Designing a nanobody against a Bradyrhizobium DUF904 protein

The target is a DUF904 domain-containing protein from Bradyrhizobium, or possibly one domain of it: MYKDAIIDELRQIELDVVEGEKRLAELEALLINLKRLNEDTAKVHAELEVMRKNQLDREQNRQRLLSLLHP

The starting nanobody, numbered sequentially along the chain: EVQVVESGGGLVQPGGSLRLSCAASGFDGSGRITSIAWYRQAPGNQHERVAIILSTGVAVYRDSVKGRFTISRDNAKNTGYLQMNSLKSEDTAVYYCATTLSPLDNLRDEYDYWGQGTQVTVSS

Predicted structure:
């Protein structure tokens, strides 16, 4: 795999990681708000579970790409 | 500066429908709105969140409007919508759109940008 291709893929995954962090913060903040108001949290909990797994996968892929650049 | 403008309010009979729009503009090109929320306030009451739609498309509704109201968004236009069906007299209020660039504003319902409100009146 060319270093240029790895760098391009890494740049994209960095953008996706940052976007994922923003989306998690948004949903986590809503969860706290719903708990404070004693409102139903089940939908938000389910969405958070999926989103946290996807973010972990993105973070692991970022680490994999970094290790390819610095073996 | 960011501006938020609501439209679509009016007078409607019980059982009727209205569609509210919330247009956000004036972004510097690097900021993207996160959550879009609709609040309402009837005279003598505190405002209450009716619905919120997150940047992901996840939507949450106040129990009293579930099944009757639908929140949606068009990110290309920076616009949110609230479709209100089966309207009841207790839905009479000024409806405000709120939005933010910060994902943490959902914590305390303290949004950066608010519209001036649009009146919805449900009366026979």
């Amino acid at each position: 795999m060319y270093k240029d291709a790895i760098i391009d893929e890494l740049r994209q995954i960095e953008l996706d990681v940052v976007e994922g962090e923003k989306r998690l913060a948004e949903l986590e903040a809503l969860l706290i708000n719903l708990k404070r108001l004693n409102e139903d949290t089940a939908k938000v909990h389910a969405e958070l579970e999926v989103m946290r797994k996807n973010q972990l996968d993105r973070e692991q892929n970022r680490q994999r790409l970094l290790s390819l650049l610095h073996p | 500066e960011v501006q938020v403008v609501e439209s679509g309010g009016g007078l409607v009979q019980p059982g009727g429908s209205l569609r509210l729009s919330c247009a956000a503009s004036g972004f510097d090109g690097s900021g993207r709105i996160t959550s879009i929320a609709w609040y309402r306030q009837a005279p003598g009451n505190q405002h209450e969140r009716v619905a919120i739609i997150l940047s992901t498309g996840v939507a949450v509704y106040r129990d009293s409007v579930k099944g009757r109201f639908t929140i949606s968004r068009d990110n290309a236009k920076n616009t949110g919508y609230l479709q209100m069906n089966s309207l009841k007299s207790e839905d009479t209020a000024v409806y405000y759109c709120a939005t933010t660039l910060s994902p943490l504003d959902n914590l305390r319902d303290e949004y950066d940008y608010w519209g001036q409100g649009t009146q919805v009146t449900v009366s026979s």

Every structure and outcome here is computed, so treat each as a plausible prediction that no experiment has checked.

Design 1. Which way does predicted binding move with the nanobody swaps V58F and L107I? Result: Upward. In CDR2, V58 touches only target E47, while the larger phenylalanine also reaches L27, K43 and V44. In CDR3, I107 still rests against target A29 and I32 but loses a backbone hydrogen bond to R36. The ring's broader coverage may explain the gain, though neither swap is tested alone. Both enter the working design.

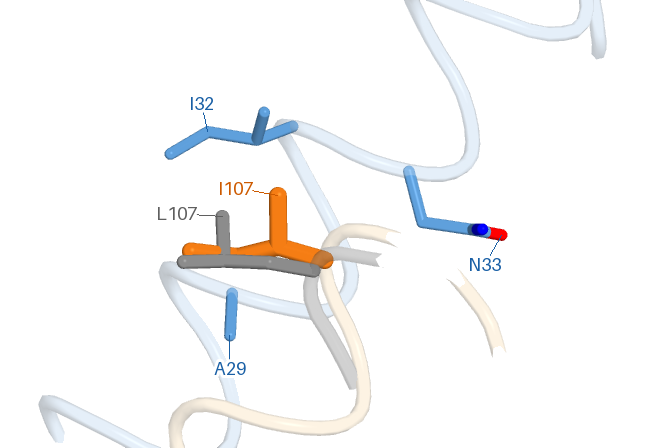
L107I beside target A29, I32 and N33, with the old side chain gray, the new one orange and target residues blue. Only one of the repeated predictions is pictured each time, with dashes for its possible hydrogen bonds; a bond that most other predictions lack is treated as absent in the text.

Design 2. Is binding enhanced by N106R and I107E? Result: No, it is predicted to be greatly diminished. Both CDR3 residues normally lie against target A29, and N106 hydrogen-bonds to the backbone of target E26. The variant has no reliable placement, perhaps because long, charged side chains suit this largely nonpolar patch poorly.

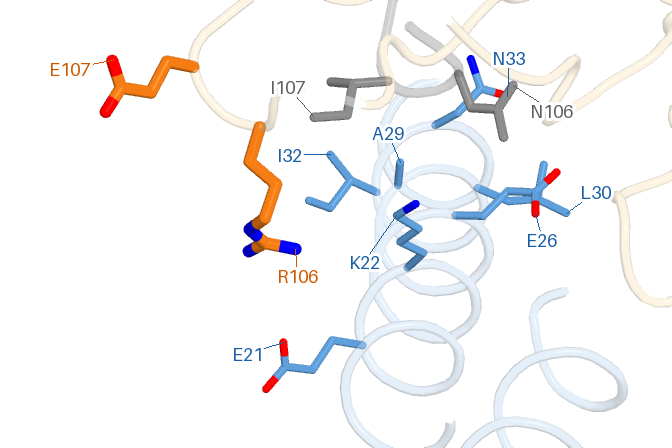
N106R and I107E overlaid on the earlier pose, near target E26, A29 and I32.

Design 3. Could S35W and D109Y weaken the interaction? Result: Yes, severely, according to the prediction. In the working design, S35 in CDR1 hydrogen-bonds to target E26, while D109 in CDR3 bonds to target N33 and forms a salt bridge with R36. Bulky aromatics may disrupt these polar pairings, and no convincing complex emerges.

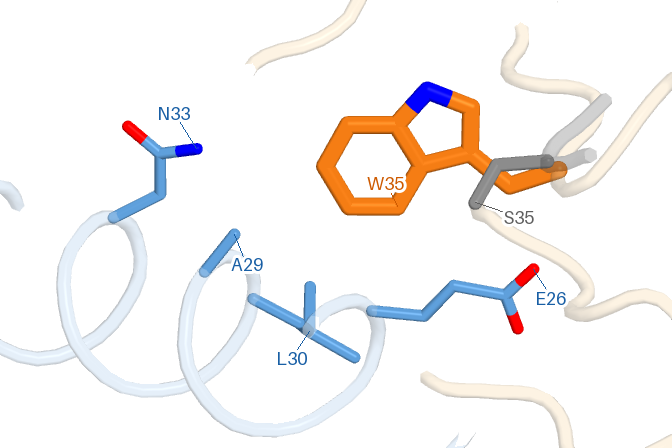
S35W beside target E26, A29, L30 and N33.

Design 4. What is the impact of S35E, N106V, I107D and D109Q? Result: Predicted binding strength decreases sharply. The binding geometry becomes uncertain, but charge offers possible reasons. E35 could repel target E26, D107 brings an acid to nonpolar target A29 and I32, and neutral Q109 cannot form a salt bridge with target R36.

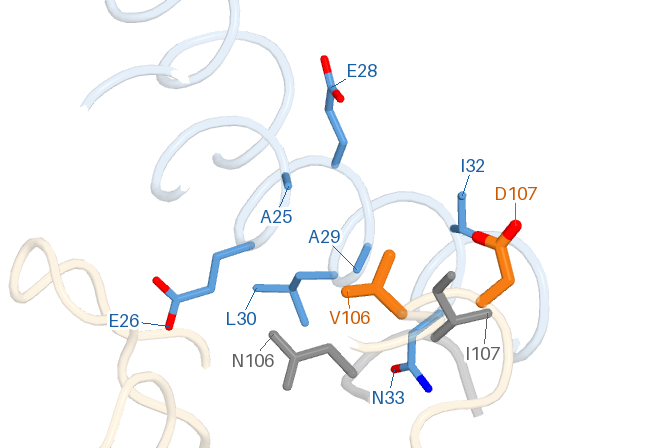
N106V and I107D overlaid on the earlier pose, near target A29, I32 and N33.

Design 5. Do R32N, S35I, S55R and I107T reduce binding? Result: Yes, modelled binding falls steeply. The swaps remove the CDR1 arginine that pairs with target E19, both serine hydroxyls that bond to target E26, and some nonpolar surface facing target I32. With no dependable structure, the blame cannot be divided.

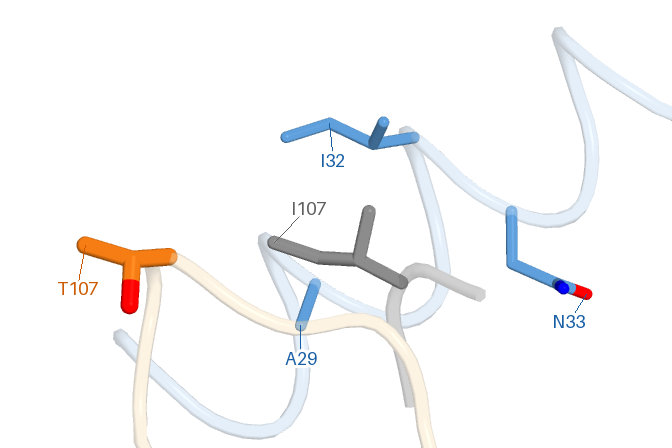
I107T overlaid on the earlier pose, near target A29, I32 and N33.

Design 6. After L54Q, F58S, N106Y and I107D, does binding go down? Result: Yes, it is expected to go far down. In CDR2, L54 normally covers target E26, L27 and L30, with F58 also on L27. Polar replacements plausibly dismantle this hydrophobic cluster, though the CDR3 swaps may matter too, and the variant's position is unresolved.

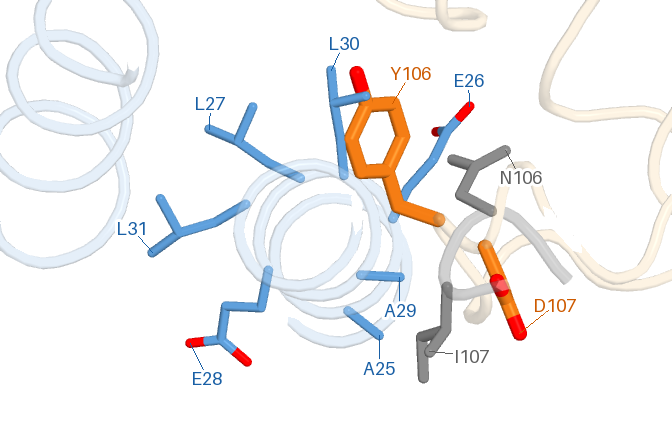
N106Y and I107D overlaid on the earlier pose, near target E26, A29 and L30.

Design 7. Which way does binding move with L104V and I107W? Result: Steeply downward, in the prediction. Nanobody L104 only grazes target A29, whereas I107 sits against both A29 and I32. Tryptophan may be too large for that spot, but there is no trustworthy complex to confirm it.

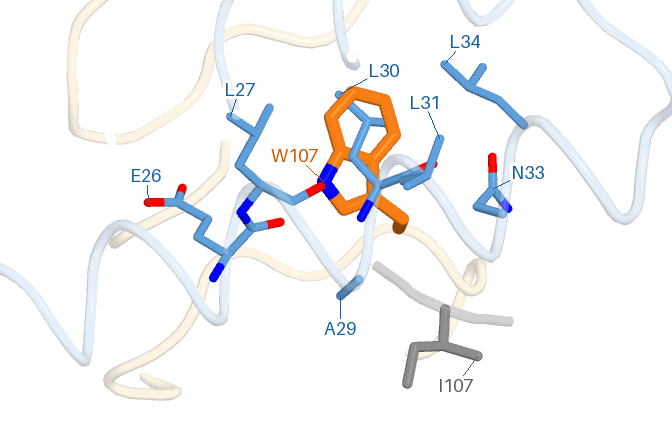
I107W overlaid on the earlier pose, near target A29, L30 and N33.

Design 8. Is binding enhanced by T34R and N106V? Result: No, computed binding is much diminished. Nanobody T34 only brushes target E26, and N106 bonds to that residue's backbone. Arginine may crowd the site despite its complementary charge, and valine's side chain cannot hydrogen-bond. No clear binding arrangement emerges.

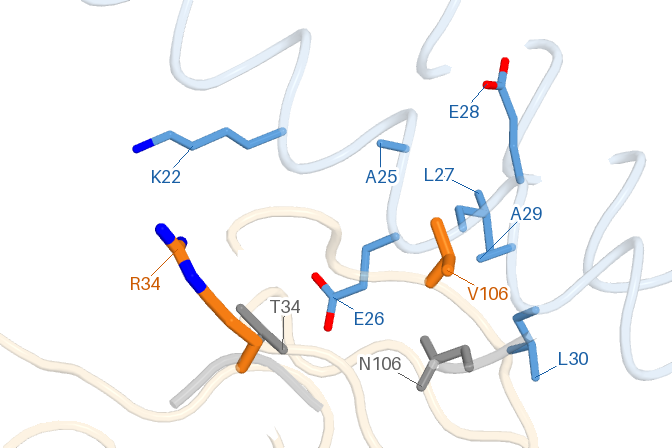
N106V and T34R overlaid on the earlier pose, near target K22, E26 and A29.

Design 9. Could R32K, S35G, F58V and I107L weaken the interaction? Result: Yes, a large loss is predicted. V58 and L107 merely restore the starting residues, yet unlike the start, this variant cannot be placed reliably. That casts suspicion on the CDR1 swaps, which alter the salt bridge partner of target E19 and remove a hydroxyl bonded to target E26.

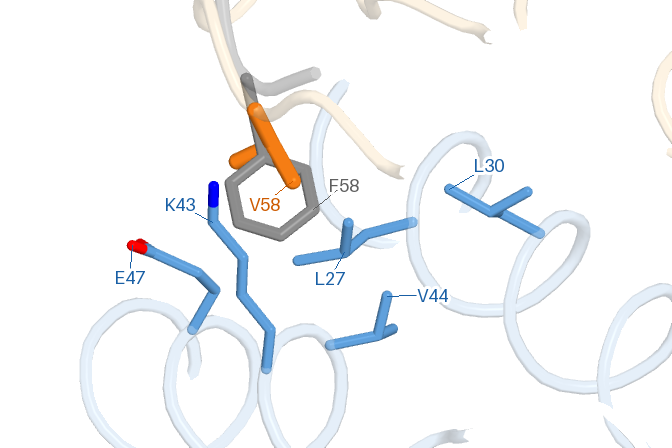
F58V beside target L27, K43, V44 and E47.

Design 10. What is the impact of N106I and R108N? Result: Predicted binding strength increases. I106 trades the hydrogen bond to target E26's backbone for contact with L30, keeping A29 and N33, while position 108 still only skims target R36. Nanobody F58 also reaches target L30, and S35 loses a hydrogen bond to target E26. Better burial of L30 may outweigh the lost bonds. Both swaps join the working design.

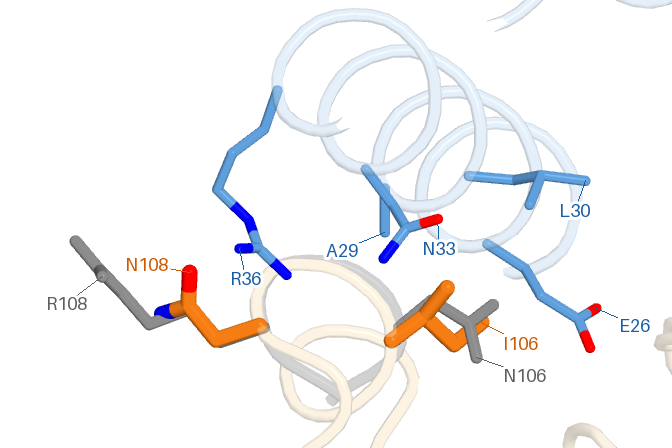
N106I and R108N beside target A29, L30, N33 and R36.

Design 11. Do T56E and I106N reduce binding? Result: Yes, a heavy reduction is predicted. E56 in CDR2 gains a salt bridge with target R23, while N106 exchanges packing against target L30 for a hydrogen bond to its backbone. Losing nonpolar cover may hurt, but earlier working designs tolerate N106, so the contacts do not explain so large a drop.

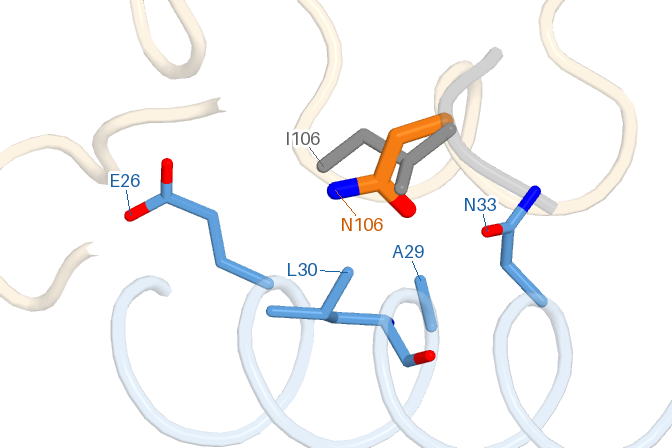
I106N beside target E26, A29, L30 and N33.

Design 12. After D28P, T34V, T56S and D105R, does binding go down? Result: No, modelled binding goes up instead. V34 settles against target E26, which threonine hardly reaches, and S56 preserves the contact with target R23. Nanobody positions 28 and 105 make no lasting contact before or after. Closer packing or altered loop shape could be responsible, and all four swaps are kept.

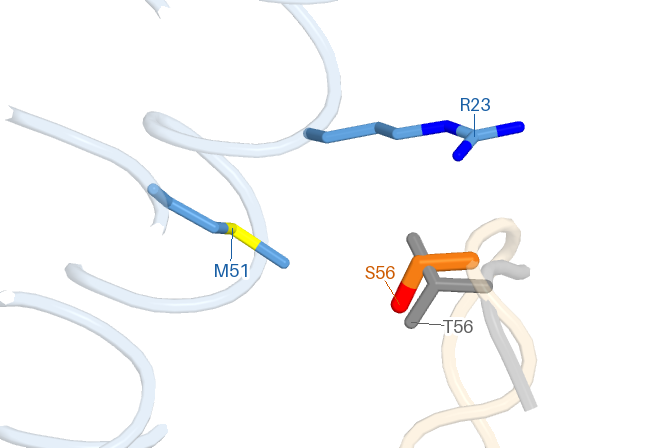
T56S beside target R23 and M51.

Design 13. Which way does binding move with A59E and D109V? Result: Far downward, as computed. E59 keeps its backbone hydrogen bond to target K43, but V109 loses both the hydrogen bond to target N33 and the salt bridge with R36. That loss seems the likelier cause, and a new salt bridge from framework R49 to target E39 does not compensate.

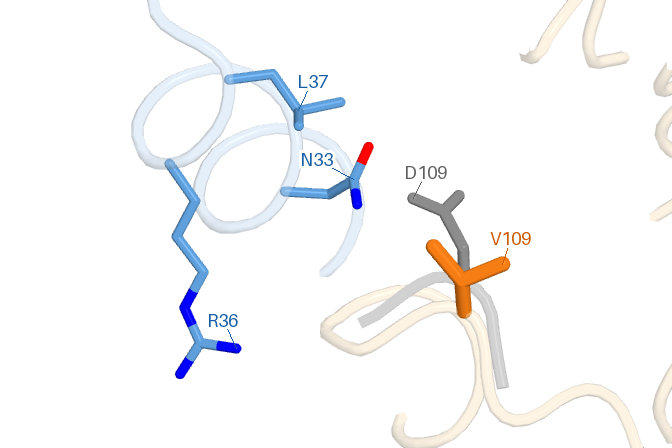
D109V beside target N33, R36 and L37.

Design 14. Is binding enhanced by L54I, S56D, I107P and D109R? Result: No, it is predicted to be greatly diminished. Proline restricts a stretch of backbone that bonds to target N33 and R36 in the working design, and R109 would face R36 with a like charge. The CDR2 swaps near target L27 and R23 may contribute too, but the complex is too uncertain to tell.

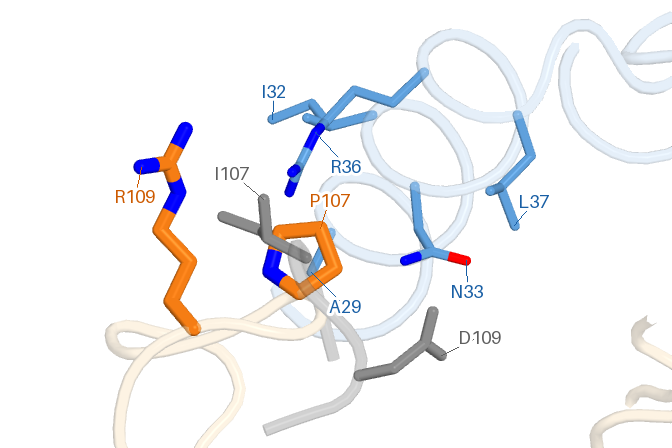
I107P and D109R beside target I32, N33 and R36.

Design 15. Could V34H and I106W weaken the interaction? Result: Yes, it is expected to weaken drastically. V34 fits against target E26, and I106 against target A29 and L30. Larger rings may overfill these close contacts, which would account for the lack of a credible complex.

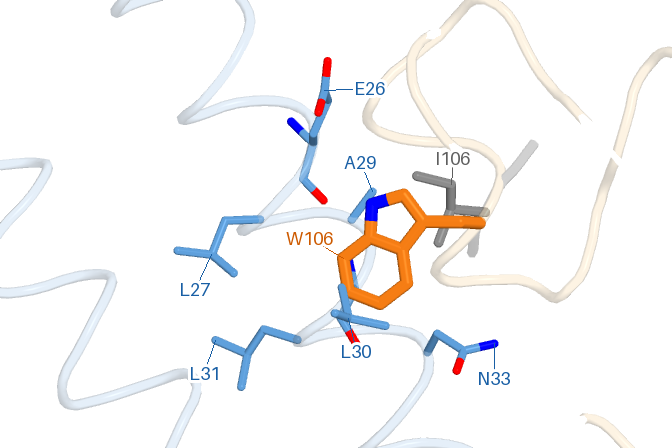
I106W overlaid on the earlier pose, near target A29, L30 and N33.

Design 16. What is the impact of G29P and G31T? Result: Computed binding strength increases. Neither CDR1 position holds a steady target contact before or after. Nanobody I52 even loosens from target L30, and S55 loses its backbone bond to target E26, so contacts do not explain the gain. Replacing flexible glycines may stiffen the loop in a useful shape. Both swaps are kept.

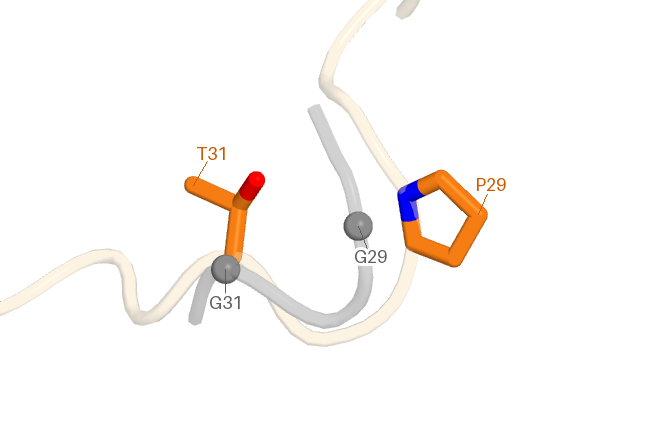
G29P and G31T, with no target residue close enough to draw.

Design 17. Do R32I and D109K reduce binding? Result: Yes, predicted binding drops sharply. In the working design, R32 pairs with target E19 and E26, despite lying near positive K22 and R23, and D109 pairs with target R36. Removing one charge and reversing the other probably undoes these anchors, and the variant has no reliable placement.

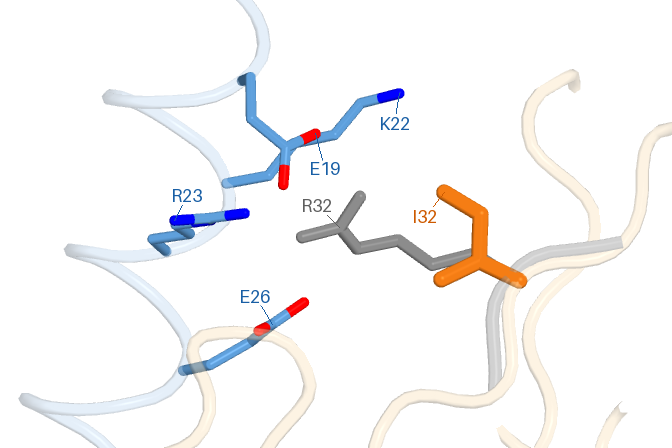
R32I overlaid on the earlier pose, near target E19, K22, R23 and E26.

Design 18. After R32K, I52V, S55P and I106V, does binding go down? Result: Yes, it is predicted to go far down. Lysine lacks arginine's broad, forked tip for engaging target E19 and E26, proline removes a hydroxyl bonded to E26, and both valines offer less reach toward target L30. Without a convincing structure, any of these could be responsible.

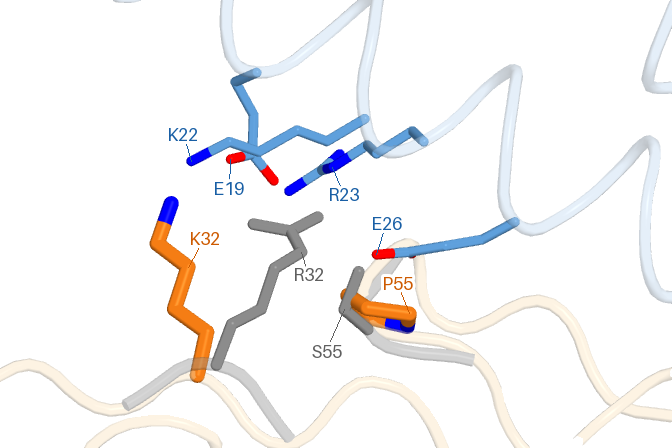
R32K and S55P overlaid on the earlier pose, near target E19, R23 and E26.

The best overall is design 16, predicted to bind far better than the start, with a confidently modelled interface. It carries D28P, G29P, G31T, T34V, T56S, V58F, D105R, N106I, L107I and R108N.

Its sequence: EVQVVESGGGLVQPGGSLRLSCAASGFPPSTRIVSIAWYRQAPGNQHERVAIILSSGFAVYRDSVKGRFTISRDNAKNTGYLQMNSLKSEDTAVYYCATTLSPLRIINDEYDYWGQGTQVTVSS

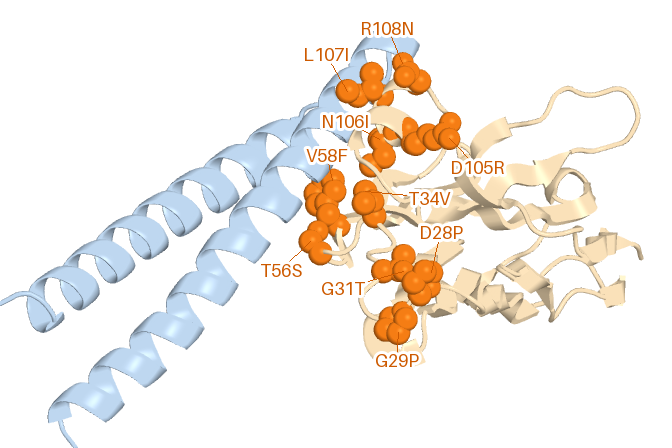
The final complex, with the target pale blue, the nanobody pale orange and side chains that differ from the start as orange spheres.

So what does this target want? The predictions favor hydrophobic cover over its helical surface. Nanobody L54, aromatic F58 and V60 gather around target L30, P103 rests on target A25 and E26, and isoleucines at 106 and 107 cover target A29 and its neighbors. Polar anchors flank that patch. On one side, nanobody R32 pairs with target E19 and E26, and E26 also meets the nanobody's S55 hydroxyl and compact V34. On the other, nanobody D109 engages target N33 and R36, with framework R49 also bonding to N33. A less flexible CDR1 may help as well.

The predictions disfavor designs that replace nanobody R32, S35, S55 or D109, or that put charges or large aromatics at 106 and 107, although those swaps always come with others. An extra salt bridge is no guarantee of better predicted binding when existing contacts are given up alongside it.